The target is a tetratricopeptide repeat protein from Myxococcus.

Target sequence: MSHTESLRLEADRKFEEGDFAGAREAYRSCLLESAPTPGALGNLSIAEDWDRLEFRIELSKRHPDSKEVRLALAHAYLNAQRPPQAVALLDELIGAETESARRIPLLLVRLRAALAARNFDIAAVDFVELWMAGAHIPPARRFRKGMLREVSGVVDPGVETMLRALESQLTSEASLLEFIAAKRGQLRALADLA

Starting nanobody, numbered sequentially along its chain: QVQLVESGGGSVQAGGSLRLSCAASGNIFYFQALGWFRQAPGKEREGVAALQLYRGKRYYADSVKGRFTVSLDNAKNTVYLQMNSLKPEDTALYYCAAAYFVRENLALRPDEYDYWGQGTQVTVSA

Folding the sequences together gives this model.
Amino acid sequence: MSHTESLRLEADRKFEEGDFAGAREAYRSCLLESAPTPGALGNLSIAEDWDRLEFRIELSKRHPDSKEVRLALAHAYLNAQRPPQAVALLDELIGAETESARRIPLLLVRLRAALAARNFDIAAVDFVELWMAGAHIPPARRFRKGMLREVSGVVDPGVETMLRALESQLTSEASLLEFIAAKRGQLRALADLA
Amino acid sequence: QVQLVESGGGSVQAGGSLRLSCAASGNIFYFQALGWFRQAPGKEREGVAALQLYRGKRYYADSVKGRFTVSLDNAKNTVYLQMNSLKPEDTALYYCAAAYFVRENLALRPDEYDYWGQGTQVTVSA
Repeated sequence: MSHTESLRLEADRKFEEGDFAGAREAYRSCLLESAPTPGALGNLSIAEDWDRLEFRIELSKRHPDSKEVRLALAHAYLNAQRPPQAVALLDELIGAETESARRIPLLLVRLRAALAARNFDIAAVDFVELWMAGAHIPPARRFRKGMLREVSGVVDPGVETMLRALESQLTSEASLLEFIAAKRGQLRALADLA
Repeated sequence: QVQLVESGGGSVQAGGSLRLSCAASGNIFYFQALGWFRQAPGKEREGVAALQLYRGKRYYADSVKGRFTVSLDNAKNTVYLQMNSLKPEDTALYYCAAAYFVRENLALRPDEYDYWGQGTQVTVSA
């Protein structure tokens, strides 16, 4: 059994026992010495009292090709109130992702990061893509329902009508891009309510 | 194509313990929340325990605090619910659920979750 495998097994045991301080240290050691796994990154995130941005930056230097490490770093930037850096990382992750199921969670994070950064161009693109996907993909469908519920008590009654009209107006990629450009101002009101 | 499969249910006397497992297909790293829910006959589905990833938060229903622990085993892509000091009122069908997006502080709300398992029965005898 390798040293890093031994550390990971001990970290898993400590995590299962609820010794999060011990698990945290063991996972950090394991992740610095070996290829990261999604599970070790996930358990470290749960075991931390707070997300340590400096460690996530160092981890990204150790594993520059890991999309999982890059996504964890994007979340760390958001938790540290640095949303433009999160947007930049998510730009790369979304640009490299070809699978629709994997794009949805990345778009959800980038929308939140873009709104926090007040980058309304990106926010509008992500909002519309998530809204349109909601007709077909369960996580995007729930985003669509949740957004309507969140805004209905705060904005003009016509906002729901506007959001539903997006579907009826889109017939091509060119139409989508034109619609996003025309509706940027309308979508800003949703960003200010977030 | 996310699939969640629960196991570990069964019958136990009051005061006993059970550990439920939820095996997830695919990469759980992309989920923002993983949770356990339960539904007793004639009742609505209610949140029991949840992990909110990347925010480092765990949530528990008041009725199970101190008795139940939710955890994640990354090597097995599996979420666990350790249930101690079980009571007859814990009898229910227990579901695992996952979500790519959860609104802040709503991790125990069933309508925040997108993917659901088929459930595993827990029965606690007096």

All structures and binding outcomes here are computed predictions, not measurements.

## Round 1: Positions 29 and 54

Q: The binder's Phe29, in CDR1, rests against target Pro38, Leu41, Glu68 and Leu71. Its Tyr54, in CDR2, lies against target Ala72 and His75, with a backbone hydrogen bond to Asn79. What do Phe29 to Gly and Tyr54 to Leu do?

A: The variant ranks far worse than the reference, the best design so far, which here is the starting nanobody. No reliable binding arrangement emerges. Losing the ring at 54 may matter, but the two edits cannot be separated.

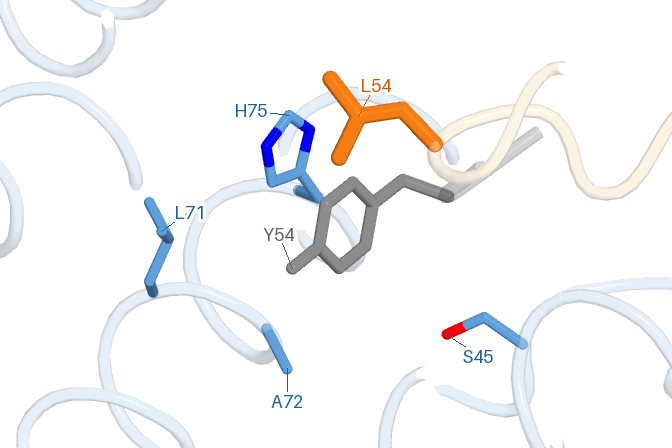
Tyr54 to Leu, overlaid on the reference pose, with the old side chain gray, the new one orange, and target Ser45, Leu71, Ala72 and His75 blue. These views use one predicted model apiece and draw its polar contacts as dashes; some don't hold up in repeat predictions, and the text doesn't count them.

## Round 2: Positions 54 and 114

Q: In CDR3, Asp114 touches target Pro139 and forms a salt bridge with Arg142. What if Asp114 to Asn accompanies Tyr54 to Ser, beside target His75?

A: The predicted effect is strongly negative, and the binder's placement becomes uncertain. Serine offers little packing surface and asparagine lacks a charge, so either could contribute.

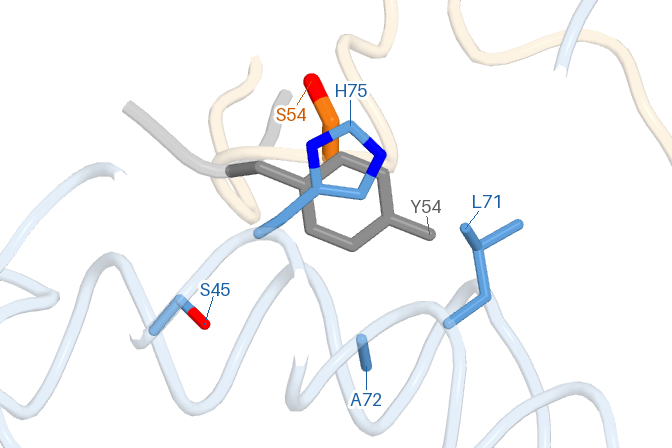
Tyr54 to Ser, with target Leu71, Ala72 and His75.

## Round 3: Positions 100 and 103

Q: CDR3's Tyr100 contacts target Pro105 and Pro139, while its Arg103 sits near the similarly charged target Arg149. How do Tyr100 to Arg and Arg103 to Leu fare?

A: They rank far worse, giving no dependable pose. Aromatic rings pack well against proline, and losing that fit may outweigh any relief from repulsion.

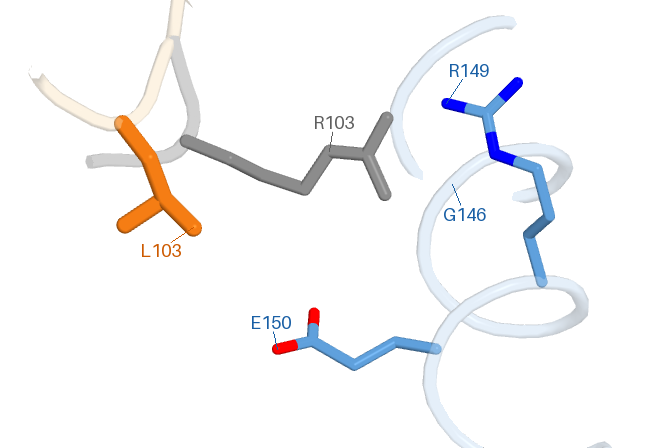
Arg103 to Leu, overlaid on the reference pose near target Arg149 and Glu150.

## Round 4: Position 100

Q: What does Tyr100 to Glu do alone, at the same two target prolines?

A: It ranks worse, and the new contacts are uncertain. A charged carboxylate is probably a poor substitute for a ring on this nonpolar patch.

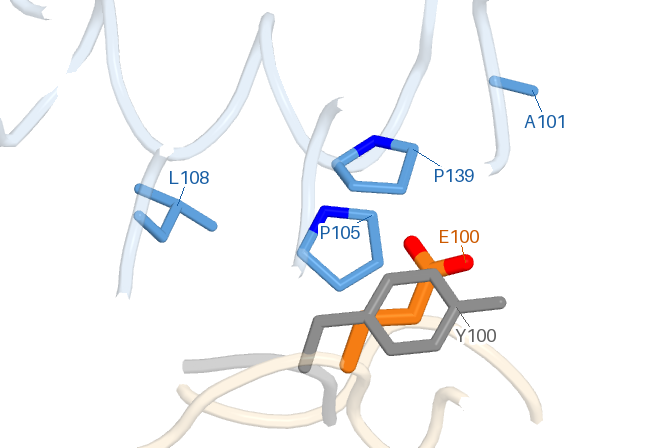
Tyr100 to Glu, with target Pro105, Leu108 and Pro139.

## Round 5: Positions 55 and 100

Q: CDR2's Arg55 lies near another positive charge, target Arg112. What comes of Arg55 to Asp, together with Tyr100 to Gln at the proline patch?

A: The predicted effect is negative, with no convincing placement on the target. Aspartate could complement Arg112, but removing the tyrosine may mask any benefit.

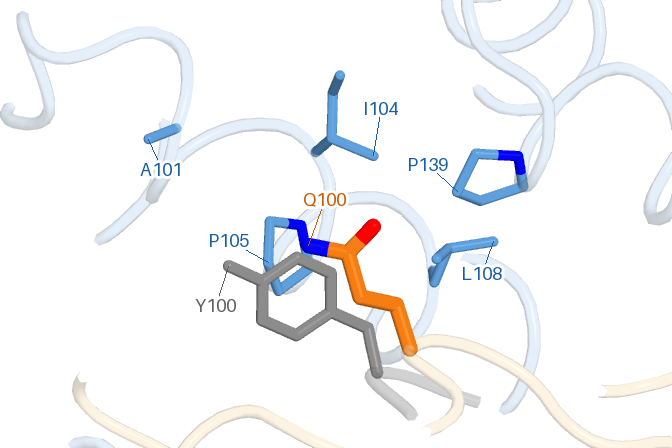
Tyr100 to Gln, with target Ile104, Pro105, Leu108 and Pro139.

## Round 6: Position 55

Q: How about Arg55 to Lys, which keeps a positive charge beside target Arg112?

A: This ranks better and becomes the reference. Lys55 remains close to Arg112, so the contacts do not explain the gain. Its smaller charged group may simply be easier to accommodate.

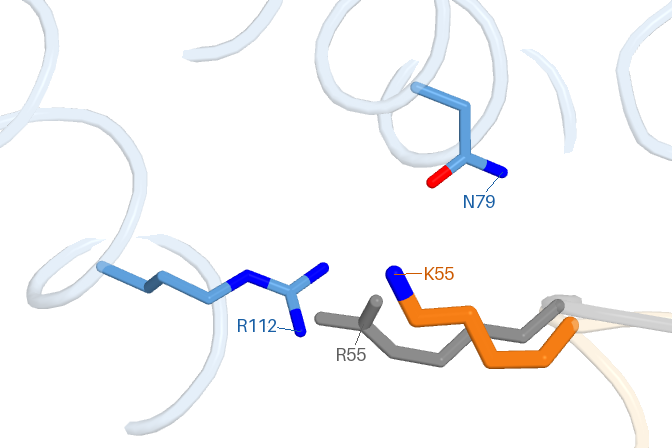
Arg55 to Lys, with target Asn79 and Arg112.

## Round 7: Positions 100 and 113

Q: Tyr100 to Phe removes a hydroxyl at the target prolines, and Tyr113 to Ala trims a CDR3 residue with no consistent target contact. What happens?

A: The pair ranks far worse and cannot be placed reliably. The hydroxyl may matter, or Tyr113 may support the loop's shape from within the binder.

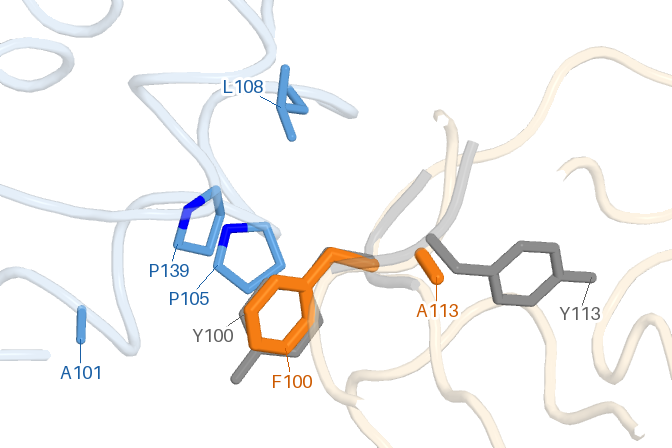
Tyr100 to Phe and Tyr113 to Ala, with target Pro105, Leu108 and Pro139.

## Round 8: Positions 32 and 54

Q: CDR1's Gln32 only grazes target His75 and Val109, while the binder's Tyr54 rests on target Ala72 and His75. What follows from Gln32 to Glu and Tyr54 to Trp?

A: The predicted effect is positive, and both edits join Lys55 in the reference. Glu32 forms a salt bridge with target Arg112, while Trp54 preserves the packing and the backbone bond to target Asn79. The binder's Asn74 also gains hydrogen bonds to target Thr37 and Ala40. The new charge pair is a plausible cause, though neither edit is tested alone.

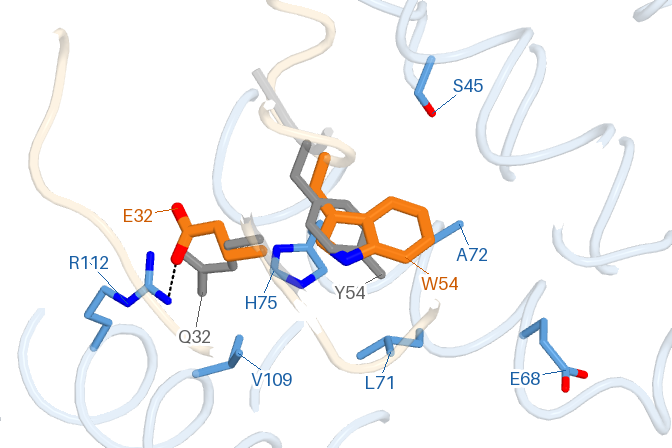
Tyr54 to Trp and Gln32 to Glu, with target Ala72, His75, Val109 and Arg112.

## Round 9: Positions 53 and 101

Q: CDR2's Leu53 touches target Gly42 and makes a backbone hydrogen bond to Ser45. CDR3's Phe101 nestles against target Leu108, Arg142 and Phe143, with a backbone bond to Arg142. How do Leu53 to Ile and Phe101 to Gly rank?

A: Far worse. Ile53 keeps the leucine's contacts, but Gly101 merely brushes target Arg112, and the binder's Glu112 loses its salt bridge to target Arg142. The missing phenyl ring is the likelier cause, perhaps compounded by a more flexible loop.

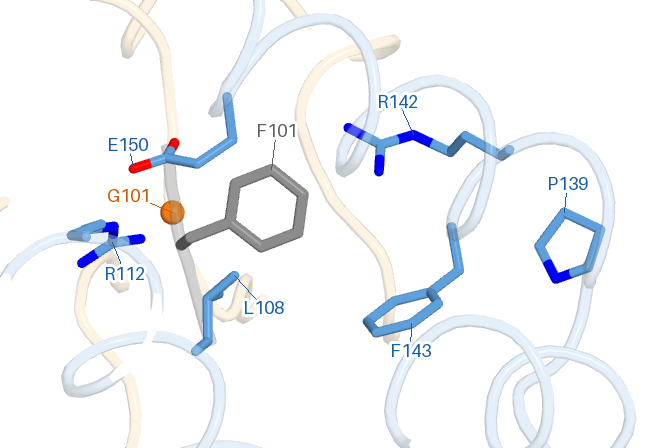
Phe101 to Gly, with target Leu108, Arg112, Arg142 and Phe143.

## Round 10: Positions 29 and 54

Q: The binder's Phe29 now contacts target Pro38, Leu41 and Glu68, and its Trp54 covers target Ala72 and His75. What about Phe29 to Leu with Trp54 to Phe?

A: The ranking is about level, so the reference stands. Both replacements keep their packing partners, and Phe54 makes backbone bonds to target Arg52 and Asn79. Elsewhere, binder Arg103 settles against target Arg149, while binder Asn74 loses a hydrogen bond to target Asp12. The smaller side chains apparently suffice.

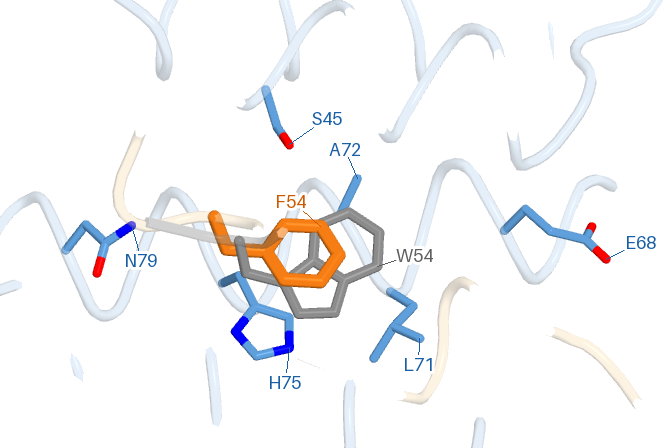
Trp54 to Phe, with target Ala72, His75 and Asn79.

## Round 11: Position 103

Q: The binder's Arg103 sits near target Arg149. What does Arg103 to His, a mostly neutral replacement, do?

A: The predicted effect is roughly neutral, and the edit is not kept. His103 makes no lasting target contact, suggesting that the neighboring charges cost little.

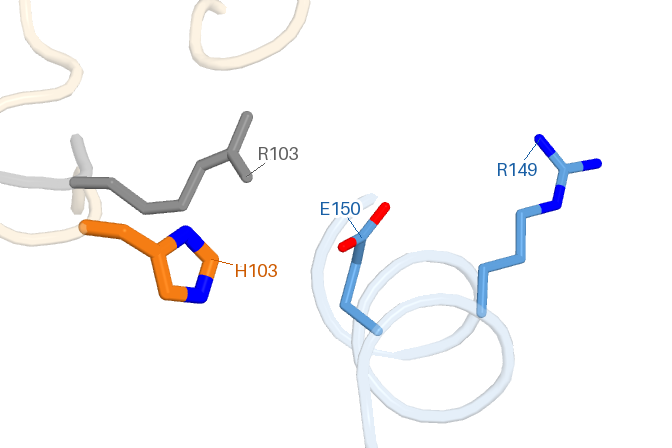
Arg103 to His, with target Arg149 and Glu150.

## Round 12: Positions 54 and 100

Q: What happens with Trp54 to Asn, at target Ala72 and His75, plus Tyr100 to Arg, at target Pro105 and Pro139?

A: This design ranks far worse, with no trustworthy pose. Exchanging both rings for polar side chains probably removes packing from two patches at once.

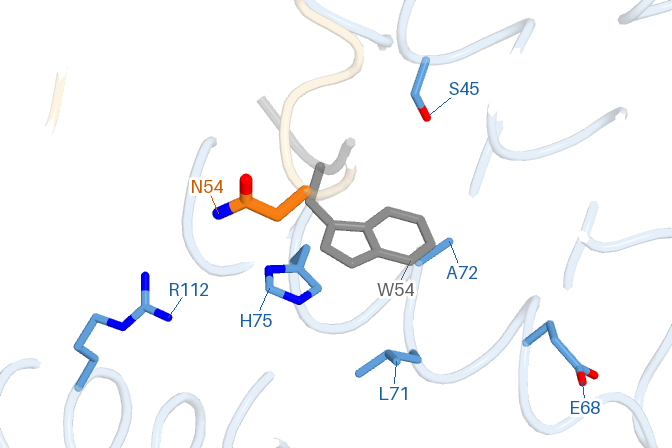
Trp54 to Asn, overlaid on the reference pose near target Leu71, Ala72 and His75.

## Round 13: Position 56

Q: CDR2's Gly56 lightly touches target Ser45, Ile46, Glu48 and Asp49. How does Gly56 to Asp fare?

A: The predicted effect is negative. Asp56 finds no stable partner, and the binder's Asn74 loses its bond to the backbone of target Ala40. The two acidic target residues may repel aspartate, or the loop may need glycine's flexibility.

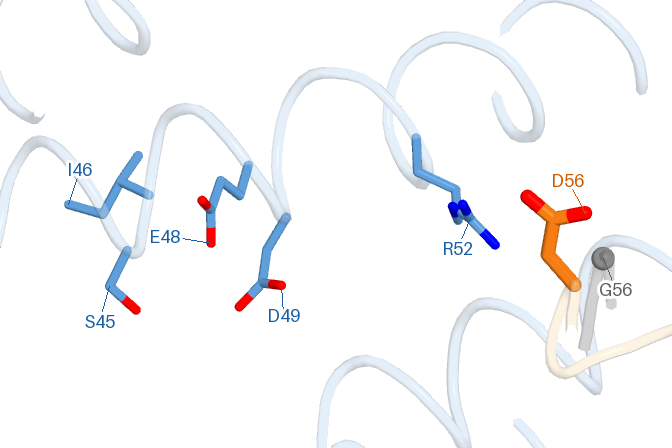
Gly56 to Asp, with target Ser45, Ile46, Glu48 and Asp49.

## Round 14: Positions 101 and 115

Q: In CDR3, Phe101 meets target Leu108, Arg142 and Phe143, and Tyr115 meets target Pro139. What results from Phe101 to Arg and Tyr115 to Phe?

A: The variant ranks worse. Phe115 still reaches Pro139. Arg101 retains the Leu108 contact and the backbone bond to Arg142, but loses the other packing and brings positive charge near target Arg112, a likely penalty. Binder Asp114 gains packing against Arg142, while binder Asn74 loses its backbone bond to target Thr37.

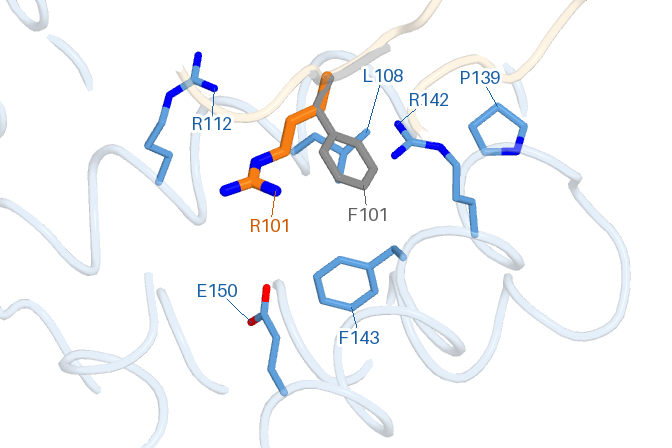
Phe101 to Arg, with target Leu108, Arg112, Arg142 and Phe143.

## Round 15: Positions 29 and 54

Q: Phe29 to Gly removes the side chain touching target Pro38, Leu41 and Glu68, and Trp54 to His shrinks the ring at target Ala72 and His75. Where does this pair rank?

A: It ranks better, and both edits enter the reference. Gly29 only skims target Pro38 and Leu71, while His54 keeps the His75 contact and the backbone bond to target Asn79. Binder Ile28 and Leu72 gain packing against target Pro38 and Gly39, respectively, although hydrogen bonds to target Ser45 and Ala40 disappear.

Glycine may let CDR1 settle differently. Since Gly29 also appears in round 1, suspicion there shifts toward Leu54, though the designs differ elsewhere too.

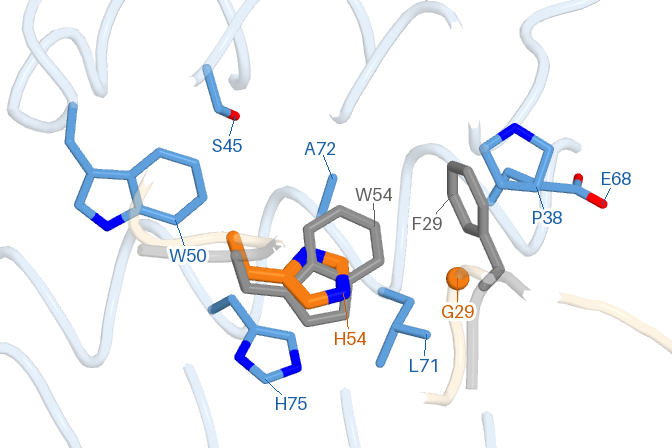
Trp54 to His and Phe29 to Gly, with target Pro38, Leu71, Ala72 and His75.

## Round 16: Positions 53 and 103

Q: In this reference, neither Leu53 nor Arg103 consistently touches the target. What do Leu53 to Ile and Arg103 to His change?

A: The ranking hardly moves, and neither edit is kept. Ile53 grazes target Pro38, Gly42 and Ser45, and His103 brushes target Glu150. Both positions seem peripheral, although the salt bridge from binder Glu112 to target Arg142 is lost.

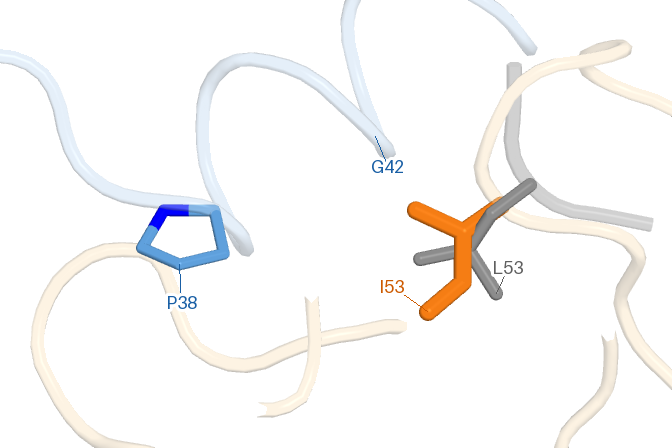
Leu53 to Ile, with target Pro38 and Gly42.

## Round 17: Positions 100 and 114

Q: The binder's Tyr100 still lies on target Pro105 and Pro139. Its Asp114 contacts target Pro138 and Pro139 and pairs with Arg142. What about Tyr100 to Arg with Asp114 to Arg?

A: The predicted effect is strongly negative, leaving no credible pose. The edits probably sacrifice ring packing while turning an attraction to Arg142 into repulsion.

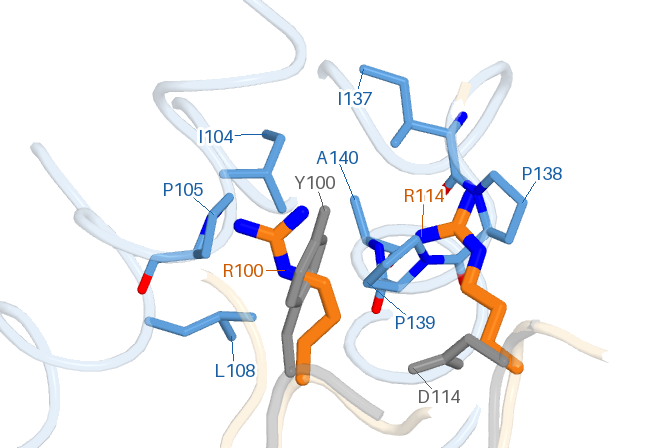
Tyr100 to Arg and Asp114 to Arg, overlaid on the reference pose near target Pro105, Pro138 and Pro139.

## What the predictions favor

The best design comes from round 15 and ranks far better than the start, with a confidently predicted interface. Its net edits are Phe29 to Gly, Gln32 to Glu, Tyr54 to His and Arg55 to Lys.

Final sequence: QVQLVESGGGSVQAGGSLRLSCAASGNIGYFEALGWFRQAPGKEREGVAALQLHKGKRYYADSVKGRFTVSLDNAKNTVYLQMNSLKPEDTALYYCAAAYFVRENLALRPDEYDYWGQGTQVTVSA

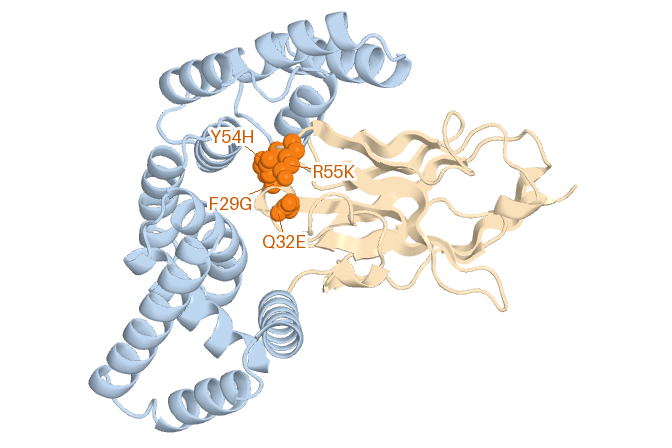
The final complex, with the target pale blue, the binder pale orange and side chains that differ from the start as orange spheres.

In CDR3, the predictions favor Tyr100 against target Pro105 and Pro139, Phe101 against target Leu108, Arg142 and Phe143, and acidic residues at 112 and 114 facing Arg142. Every variant replacing Tyr100 or Phe101 ranks worse, although only Tyr100 to Glu is tested alone.

In CDR1 and CDR2, they favor Glu32 opposite target Arg112, lysine over arginine at 55, and an aromatic ring at 54 against target His75. Tyrosine, tryptophan, phenylalanine and histidine all make that contact. Position 29 can be small, at least alongside His54, with binder Ile28 covering target Pro38 and binder Tyr30 meeting target Leu71, Pro105 and Leu106.

The unedited framework also carries part of the modelled interface. Its Arg19 pairs with target Glu16, and its Ser71, Leu72 and Asn74 contact the surface around target Phe15, Asn43 and Thr37.

The predictions argue against aspartate at binder position 56 and, on the evidence of paired edits, against nonaromatic residues at 54 or arginine at 100, 101 or 114. Overall, they favor rings on this target's nonpolar patches and negative charges facing its Arg112 and Arg142.